A nanobody against a YbaB/EbfC nucleoid-associated protein

The starting design is a 124-residue nanobody that lays its CDR3 loop along a strand and the nearby helices of its target, a YbaB/EbfC family nucleoid-associated protein from unclassified Candidatus Peregrinibacteria. Every structure and every change in binding described here is computed, not measured.

Target sequence: MSVHMGLFDKAKNVYSIQKQAKAIKNELKKIHIEAESDGMKITMSGEQDFIECALTDELWTELTSSPYGKKKLGELFVKVAQKAVKKAQEIGSAKMKNIWGQLGG

Starting nanobody: QVQLQESGGGLVQTGGSLRLSCKASGRTSSIKTMAWSRQAPGKQREFVASITTSDGKTYYSGSVKGRFTVSRDNAKETVYLQMNDLKPEDSAVYYCAAAEFIITNPTDAVFDYWGRGTQVTVSS

Predicted structure:
Amino acid sequence: MSVHMGLFDKAKNVYSIQKQAKAIKNELKKIHIEAESDGMKITMSGEQDFIECALTDELWTELTSSPYGKKKLGELFVKVAQKAVKKAQEIGSAKMKNIWGQLGG
Amino acid sequence: QVQLQESGGGLVQTGGSLRLSCKASGRTSSIKTMAWSRQAPGKQREFVASITTSDGKTYYSGSVKGRFTVSRDNAKETVYLQMNDLKPEDSAVYYCAAAEFIITNPTDAVFDYWGRGTQVTVSS
């Protein structure tokens, strides 16, 4: 008897948590993170959408005057993009952690 | 590591003003965003205002926009929150916060470092 009531309440709690997770996902779309290193800046949403990649004039001059500029550009992109992704994942995990606590752990 | 210490909290009447300060110490060169959040009894901590260290751009929650102003003194590694036209619903523990990233339209989840908080109480 009480087990049926407990399962029904947990099912309602799960649906409420899924609705909250959807709302958090939409909230994360509005957050922009700018990661920067060595003159490259990547802007990413909290949901990990790439929005912009910008280079300073100084970096562009360095890249275009070096025989290794293409390789450096690619390596720098990976470095800066990984910084942005890690931060976005941390933010997303922090927001979702509170929801999991509501399920009782 | 970065340490944040708030000051300036207290008791004030409705319609009054307070100015909060937060001094950052430690490896502060890594900080790209400084901010204020607040937590009232029985409520979740919420974002109030932030300022980007490089260009001074500011962001405010809707509940405080037009009444609160965040500012920064780069030479002293200090951020301020000027709170005007205070209301009882502004009563909370106010926390200083910081992140190592430039963040636009922030929420409470984005910050890497937190102070211990300072109490602000607005009486009727």

Numbering is sequential along each chain and follows no antibody scheme. Nanobody Ile102 and Thr104 pair backbone to backbone with target Glu34 and His32, and nanobody Asn105 hydrogen-bonds to the backbone of target Lys30. Beside them, Phe101 nestles among target Ile33, Ala35, Lys83 and Lys87.

Further along the loop, Thr107 rests on target Glu27 and Ile31, Ala109 on target Lys95, and Val110 on target Ile31 and Ile91. Target Lys87 hydrogen-bonds to the Val110 backbone and forms a salt bridge with nanobody Asp112, which also lies near the like-charged target Glu90. Each step alters the current lead, the best nanobody so far.

Step 1. Is F101Q likely to hurt the interaction with the target?

Result: Yes, it is predicted to hurt. The phenylalanine ring lies against target Ile33, Ala35, Lys83 and Lys87, whereas the glutamine variant cannot be placed reliably. A polar amide probably suits this largely hydrocarbon surface poorly.

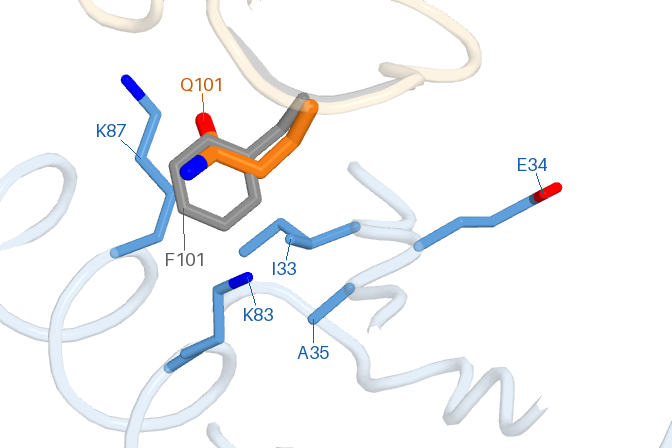
F101Q beside target Ile33, Ala35, Lys83 and Lys87, with the old side chain gray, the new one orange and target residues blue. Only one of the repeated predictions is pictured each time, with dashes for its possible hydrogen bonds; the text goes by what most predictions agree on, which may be fewer bonds.

Step 2. Is complex formation favored or disfavored by I102N with V110F?

Result: Disfavored, in the prediction. Ile102 leans on target Glu34 and Val110 on target Ile31 and Ile91, but the new contacts are uncertain. Phenylalanine may be too bulky, or asparagine less suited to strand pairing.

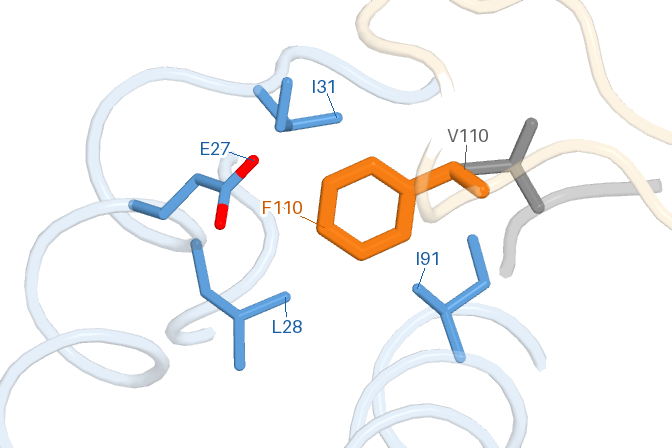
V110F near target Ile31 and Ile91.

Step 3. Is the variant with F101I and D112G a poorer binder than the current lead?

Result: Yes, a far poorer one by prediction, with no dependable binding geometry. It gives up both the aromatic ring and the salt bridge to target Lys87, and either loss could matter.

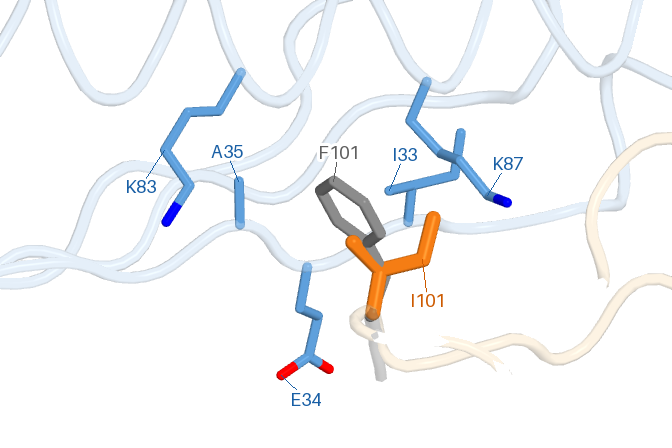
F101I overlaid on the earlier design's pose, near target Ile33, Ala35 and Lys87.

Step 4. Would T107Y be expected to hurt the interaction?

Result: Yes, modelled binding weakens. Threonine fits against target Glu27 and Ile31, where a large ring may lack room, though the tyrosine's position is unresolved.

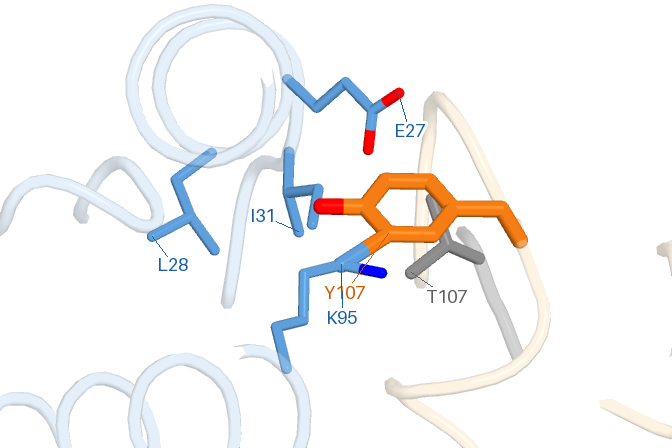
T107Y near target Glu27, Ile31 and Lys95.

Step 5. Do F101G and I102S favor or disfavor the complex?

Result: They strongly disfavor it in the model, and no trustworthy arrangement emerges. Glycine leaves nothing to cover target Ile33 and Ala35, while serine offers target Glu34 less surface, so lost packing is a plausible cause.

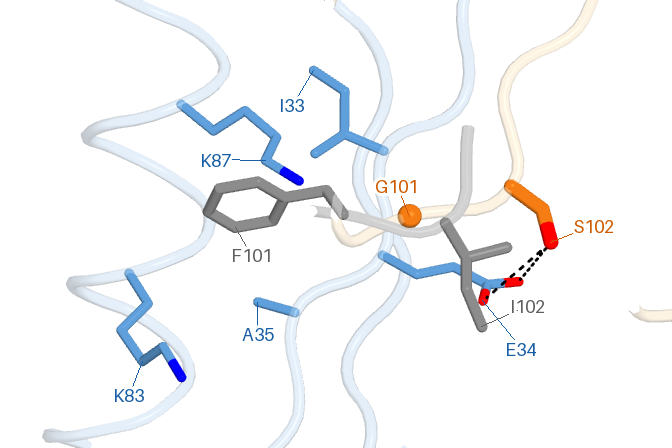
F101G and I102S facing target Ile33, Glu34 and Ala35.

Step 6. Does F101A with T104G make a poorer binder?

Result: Yes, predicted binding is much poorer, and the fit is uncertain. Alanine cannot fill the ring's space, and a flexible glycine may loosen the backbone pairing with target His32.

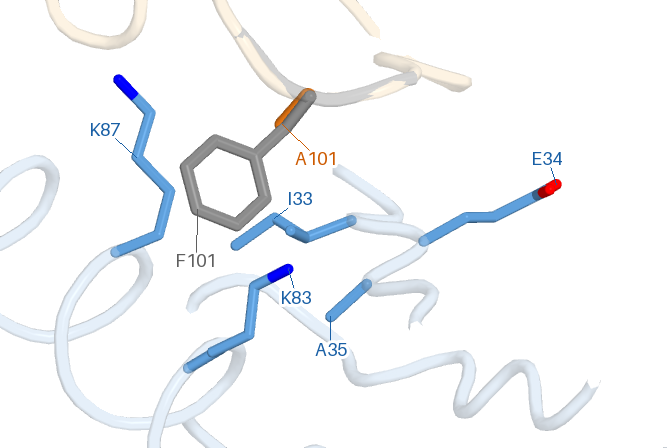
F101A superimposed on the earlier design's pose, near target Ile33, Ala35 and Lys87.

Step 7. Are F101M and V110I likely to harm the interaction?

Result: Yes, they are predicted to. Both keep hydrophobic side chains, at sites that face target Ile33 and Ile91 respectively in the lead, yet the variant has no convincing placement. Shape may count as well as greasiness at one site or both.

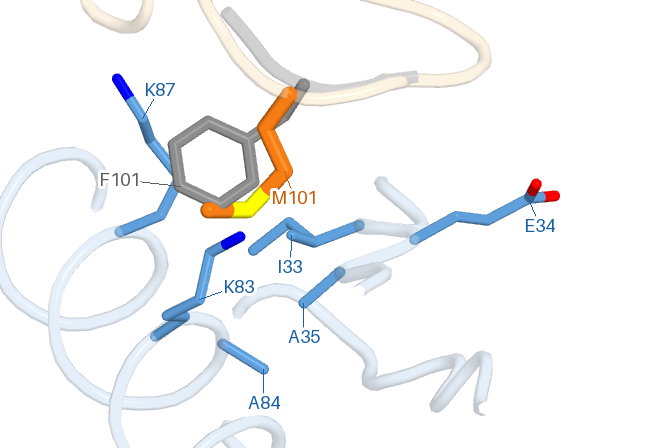
F101M among target Ile33, Ala35, Lys83 and Lys87.

Step 8. Is complex formation favored or disfavored by I102T?

Result: Favored, as computed, and I102T joins the current lead. Threonine keeps isoleucine's backbone pairing and packing with target Glu34. Elsewhere, nanobody Phe101 loses touch with target Lys83, nanobody Thr107 leaves target Ile31, and nanobody Asn105 trades its hydrogen bond to target Lys30 for packing. These contacts do not explain the gain, although a polar, strand-friendly residue may sit more comfortably beside glutamate.

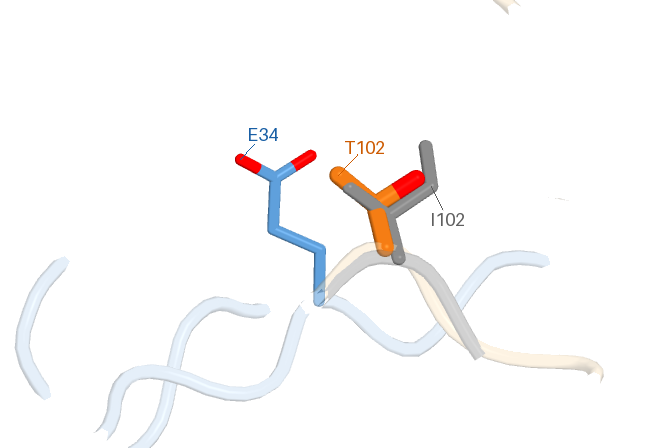
I102T alongside target Glu34.

Step 9. Is the variant with T102H and I103N a poorer binder than the current lead?

Result: Yes, it is predicted to be far poorer. In the lead, Thr102 pairs with target Glu34 and Ile103 touches target Ile33; where their replacements sit is unclear. Removing adjacent beta-branched residues, which favor an extended backbone, may unsettle the pairing.

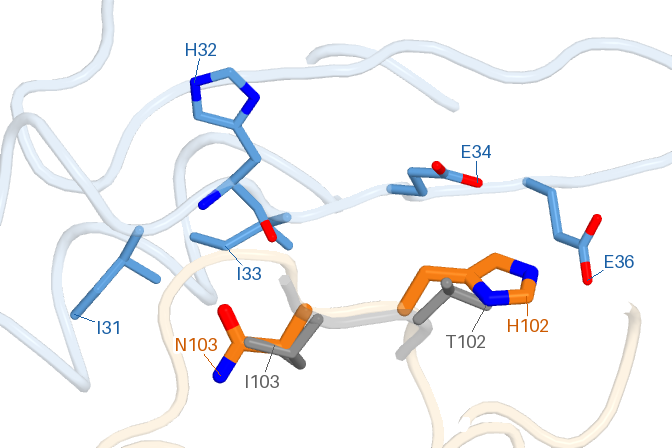
T102H and I103N laid onto the earlier design's pose, along target His32, Ile33 and Glu34.

Step 10. Is F101Y with T102P likely to hurt the interaction?

Result: Yes, severely in the prediction, leaving no reliable pose. Proline lacks the backbone NH and could disrupt pairing with target Glu34, while tyrosine's hydroxyl may crowd the site around target Ala35.

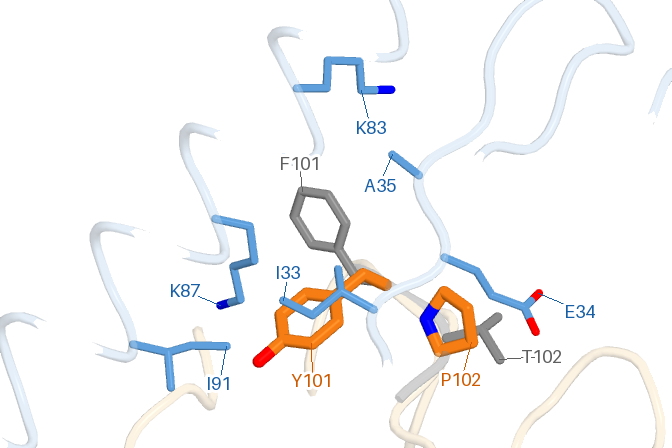
F101Y and T102P on the earlier design's pose, near target Glu34, Ala35 and Lys87.

Step 11. Do T102W and I103K favor or disfavor complex formation?

Result: They heavily disfavor the modelled complex, whose geometry becomes doubtful. A large ring replaces the threonine beside target Glu34, and a charge replaces the isoleucine against target Ile33. Lysine seems ill suited to that nonpolar neighbor, but its effect is not isolated.

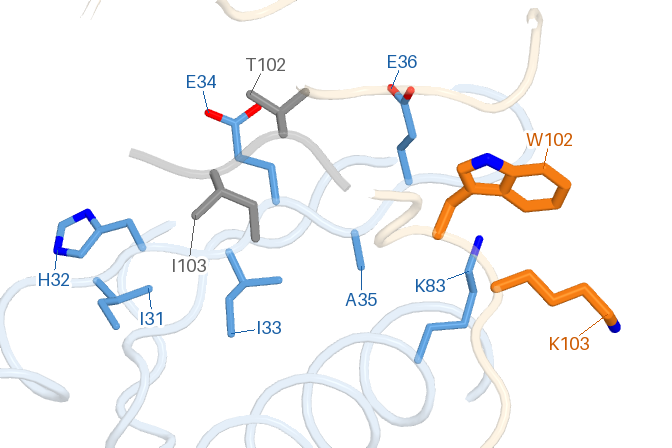
T102W and I103K overlaid on the earlier design's pose, by target His32, Ile33 and Glu34.

Step 12. Does A109Q with V110T give a poorer binder?

Result: No, a far better predicted binder, and both substitutions are carried forward. Alanine only touches target Lys95, whereas glutamine also hydrogen-bonds to it and reaches target Ala94. Threonine, shaped much like valine, preserves the contacts with target Ile31, Ile91 and Lys87.

Nearby, nanobody Thr107 gains a hydrogen bond to target Lys95, nanobody Thr104 settles against target His32, and nanobody Asn105 recovers its bond to target Lys30. The polar network around the target's Lys95 is a likely contributor, though neither substitution can take the credit alone.

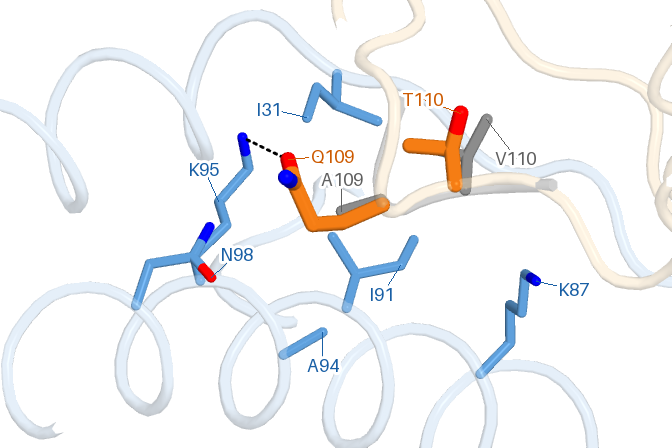
A109Q and V110T near target Ile31, Ile91, Ala94 and Lys95.

Step 13. Would T110N be likely to hurt the interaction?

Result: Yes, computed binding falls sharply, and the variant cannot be positioned with confidence. Valine and threonine both offer target Ile31 and Ile91 a branched shape with a methyl group. Asparagine has no methyl and is more polar, which probably spoils the fit.

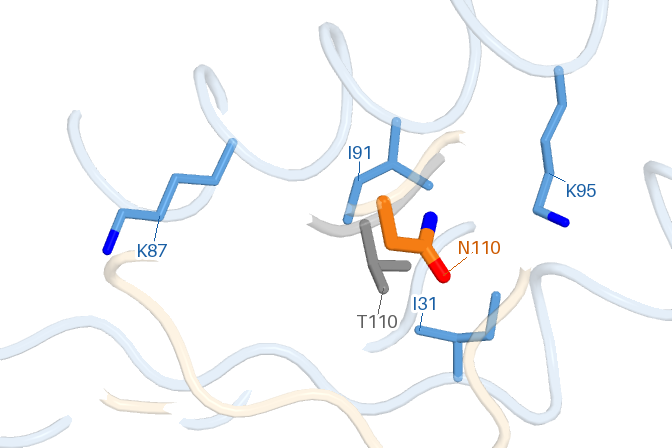
T110N near target Ile31, Lys87 and Ile91.

Step 14. Is the complex favored or disfavored by T107R with F111P?

Result: Strongly disfavored, by prediction. Arginine gives up threonine's hydrogen bond and packing with target Lys95, and proline loses phenylalanine's glancing contact with target Lys87; neither finds a lasting partner. Nanobody Gln109 also loses target Ala94 and its bond to Lys95. Nanobody Asp108 now forms a salt bridge with that lysine and touches target Ile31, and nanobody Ile103 meets target Ile33, but these gains apparently fail to compensate.

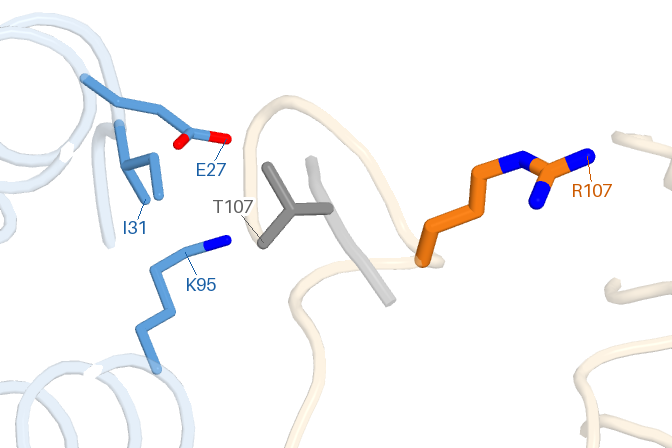
T107R near target Glu27, Ile31 and Lys95.

Step 15. Is the T102R variant a poorer binder than the current lead?

Result: No, it is predicted to be about equivalent, and Thr102 stays. Arginine keeps the same backbone pairing and packing with target Glu34, and no salt bridge appears despite the opposite charges. The main chain seems to do much of the work here.

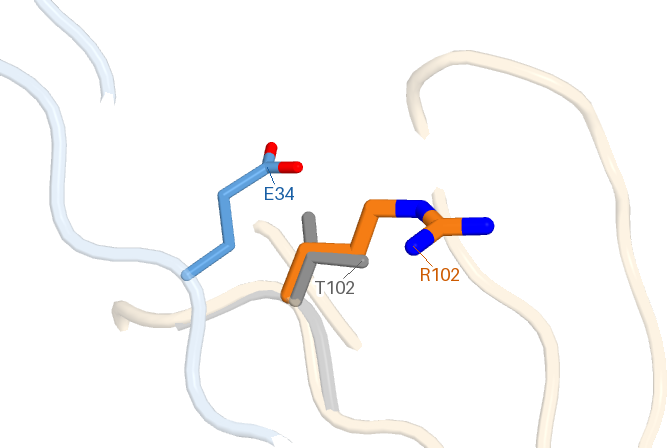
T102R alongside target Glu34.

Step 16. Are K32R and T104S likely to hurt the interaction?

Result: No, they are predicted to help, and both enter the current lead. In the nanobody's CDR1, arginine retains lysine's salt bridge with target Glu36 and adds packing against it. Serine keeps the backbone bond to target His32 but sheds threonine's packing there. Framework Gln44 also gains a hydrogen bond to target Asn98 and contact with target Gln102. Arginine's broad, flat tip may help, but the substitutions are not tested separately.

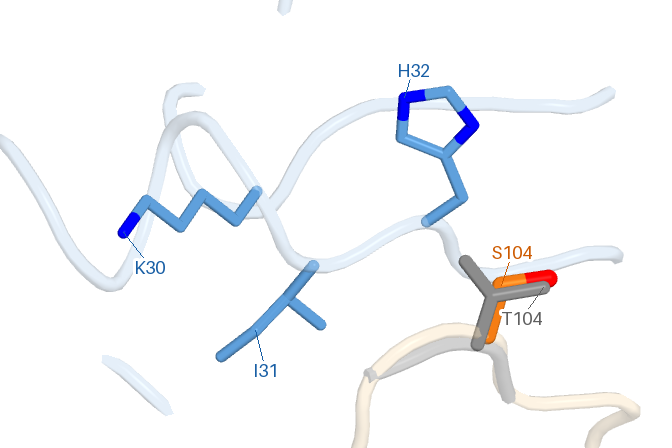
T104S near target Lys30, Ile31 and His32.

Step 17. Does F111R favor or disfavor complex formation?

Result: It greatly disfavors it in the model, with no credible placement. Phe111 only grazes target Lys87, so direct contact hardly explains the drop. The ring may support the loop's shape, or arginine may be repelled by that lysine.

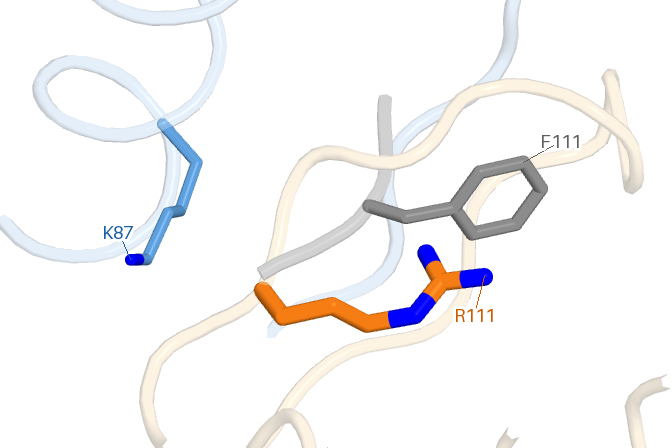
F111R near target Lys87.

Step 18. Is the S104F variant a poorer binder?

Result: No, predicted binding is roughly unchanged, and Ser104 is retained. Phenylalanine keeps the backbone bond and adds packing against target His32, while contact with target Ile33 passes from nanobody Phe101 to Ile103. Covering the histidine appears to bring little net benefit.

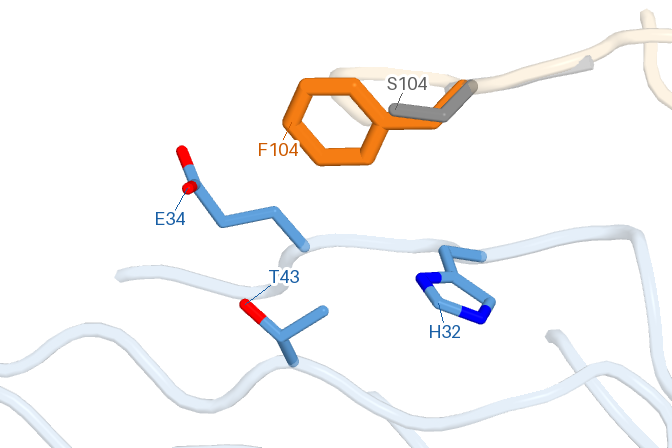
S104F near target His32, Glu34 and Thr43.

Step 19. Is S104V with T107P likely to hurt the interaction?

Result: Yes, the predicted loss is large. Valine keeps the pairing with target His32 and rests against it, but proline touches target Ile31 in place of threonine's hold on target Lys95. Nanobody Asn105 loses its bond to target Lys30, and nanobody Gln44 leaves target Asn98 and Gln102. Since position 104 accepts varied side chains, proline is the likelier cause.

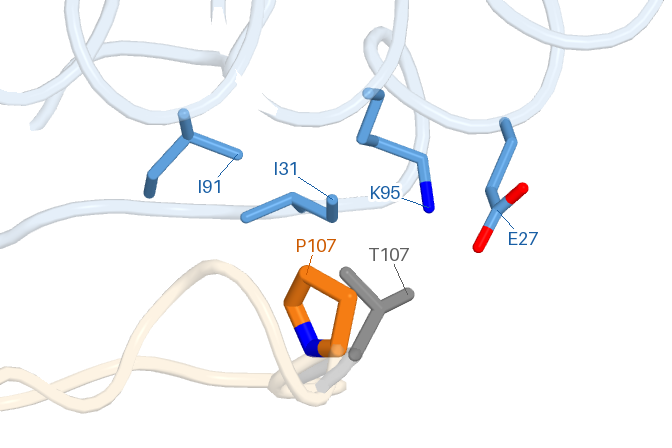
T107P near target Ile31, Ile91 and Lys95.

The best design overall is the lead from step 16. It carries K32R, I102T, T104S, A109Q and V110T, has a confidently modelled interface, and is predicted to bind far better than the start.

Final nanobody: QVQLQESGGGLVQTGGSLRLSCKASGRTSSIRTMAWSRQAPGKQREFVASITTSDGKTYYSGSVKGRFTVSRDNAKETVYLQMNDLKPEDSAVYYCAAAEFTISNPTDQTFDYWGRGTQVTVSS

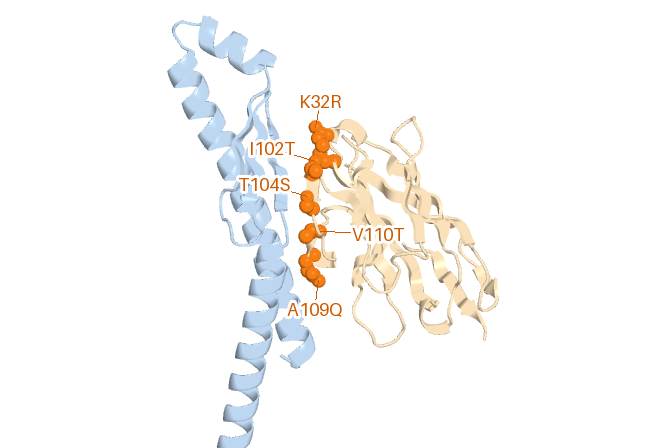
The whole final complex, with the target pale blue, the nanobody pale orange and side chains that differ from the start as orange spheres.

The predictions favor a CDR3 that pairs its backbone with target His32 and Glu34. The pairing positions allow some variety: threonine or arginine at 102, and serine or phenylalanine at 104. Packing positions look stricter, with phenylalanine preferred at 101 against target Ile33 and Ala35, and a small beta-branched residue at 110 against target Ile31 and Ile91.

Around this core, the predictions favor the neutral hydrogen-bonding residues Thr107 and Gln109 at target Lys95, and the best design has nanobody Arg32 and Asp112 opposite target Glu36 and Lys87. They argue against replacing nanobody Phe101 or Phe111, adding bulk at 107, or placing asparagine at 110. Glycine or proline in the loop and polar residues at 103 also look worth avoiding, though that evidence comes only from paired substitutions.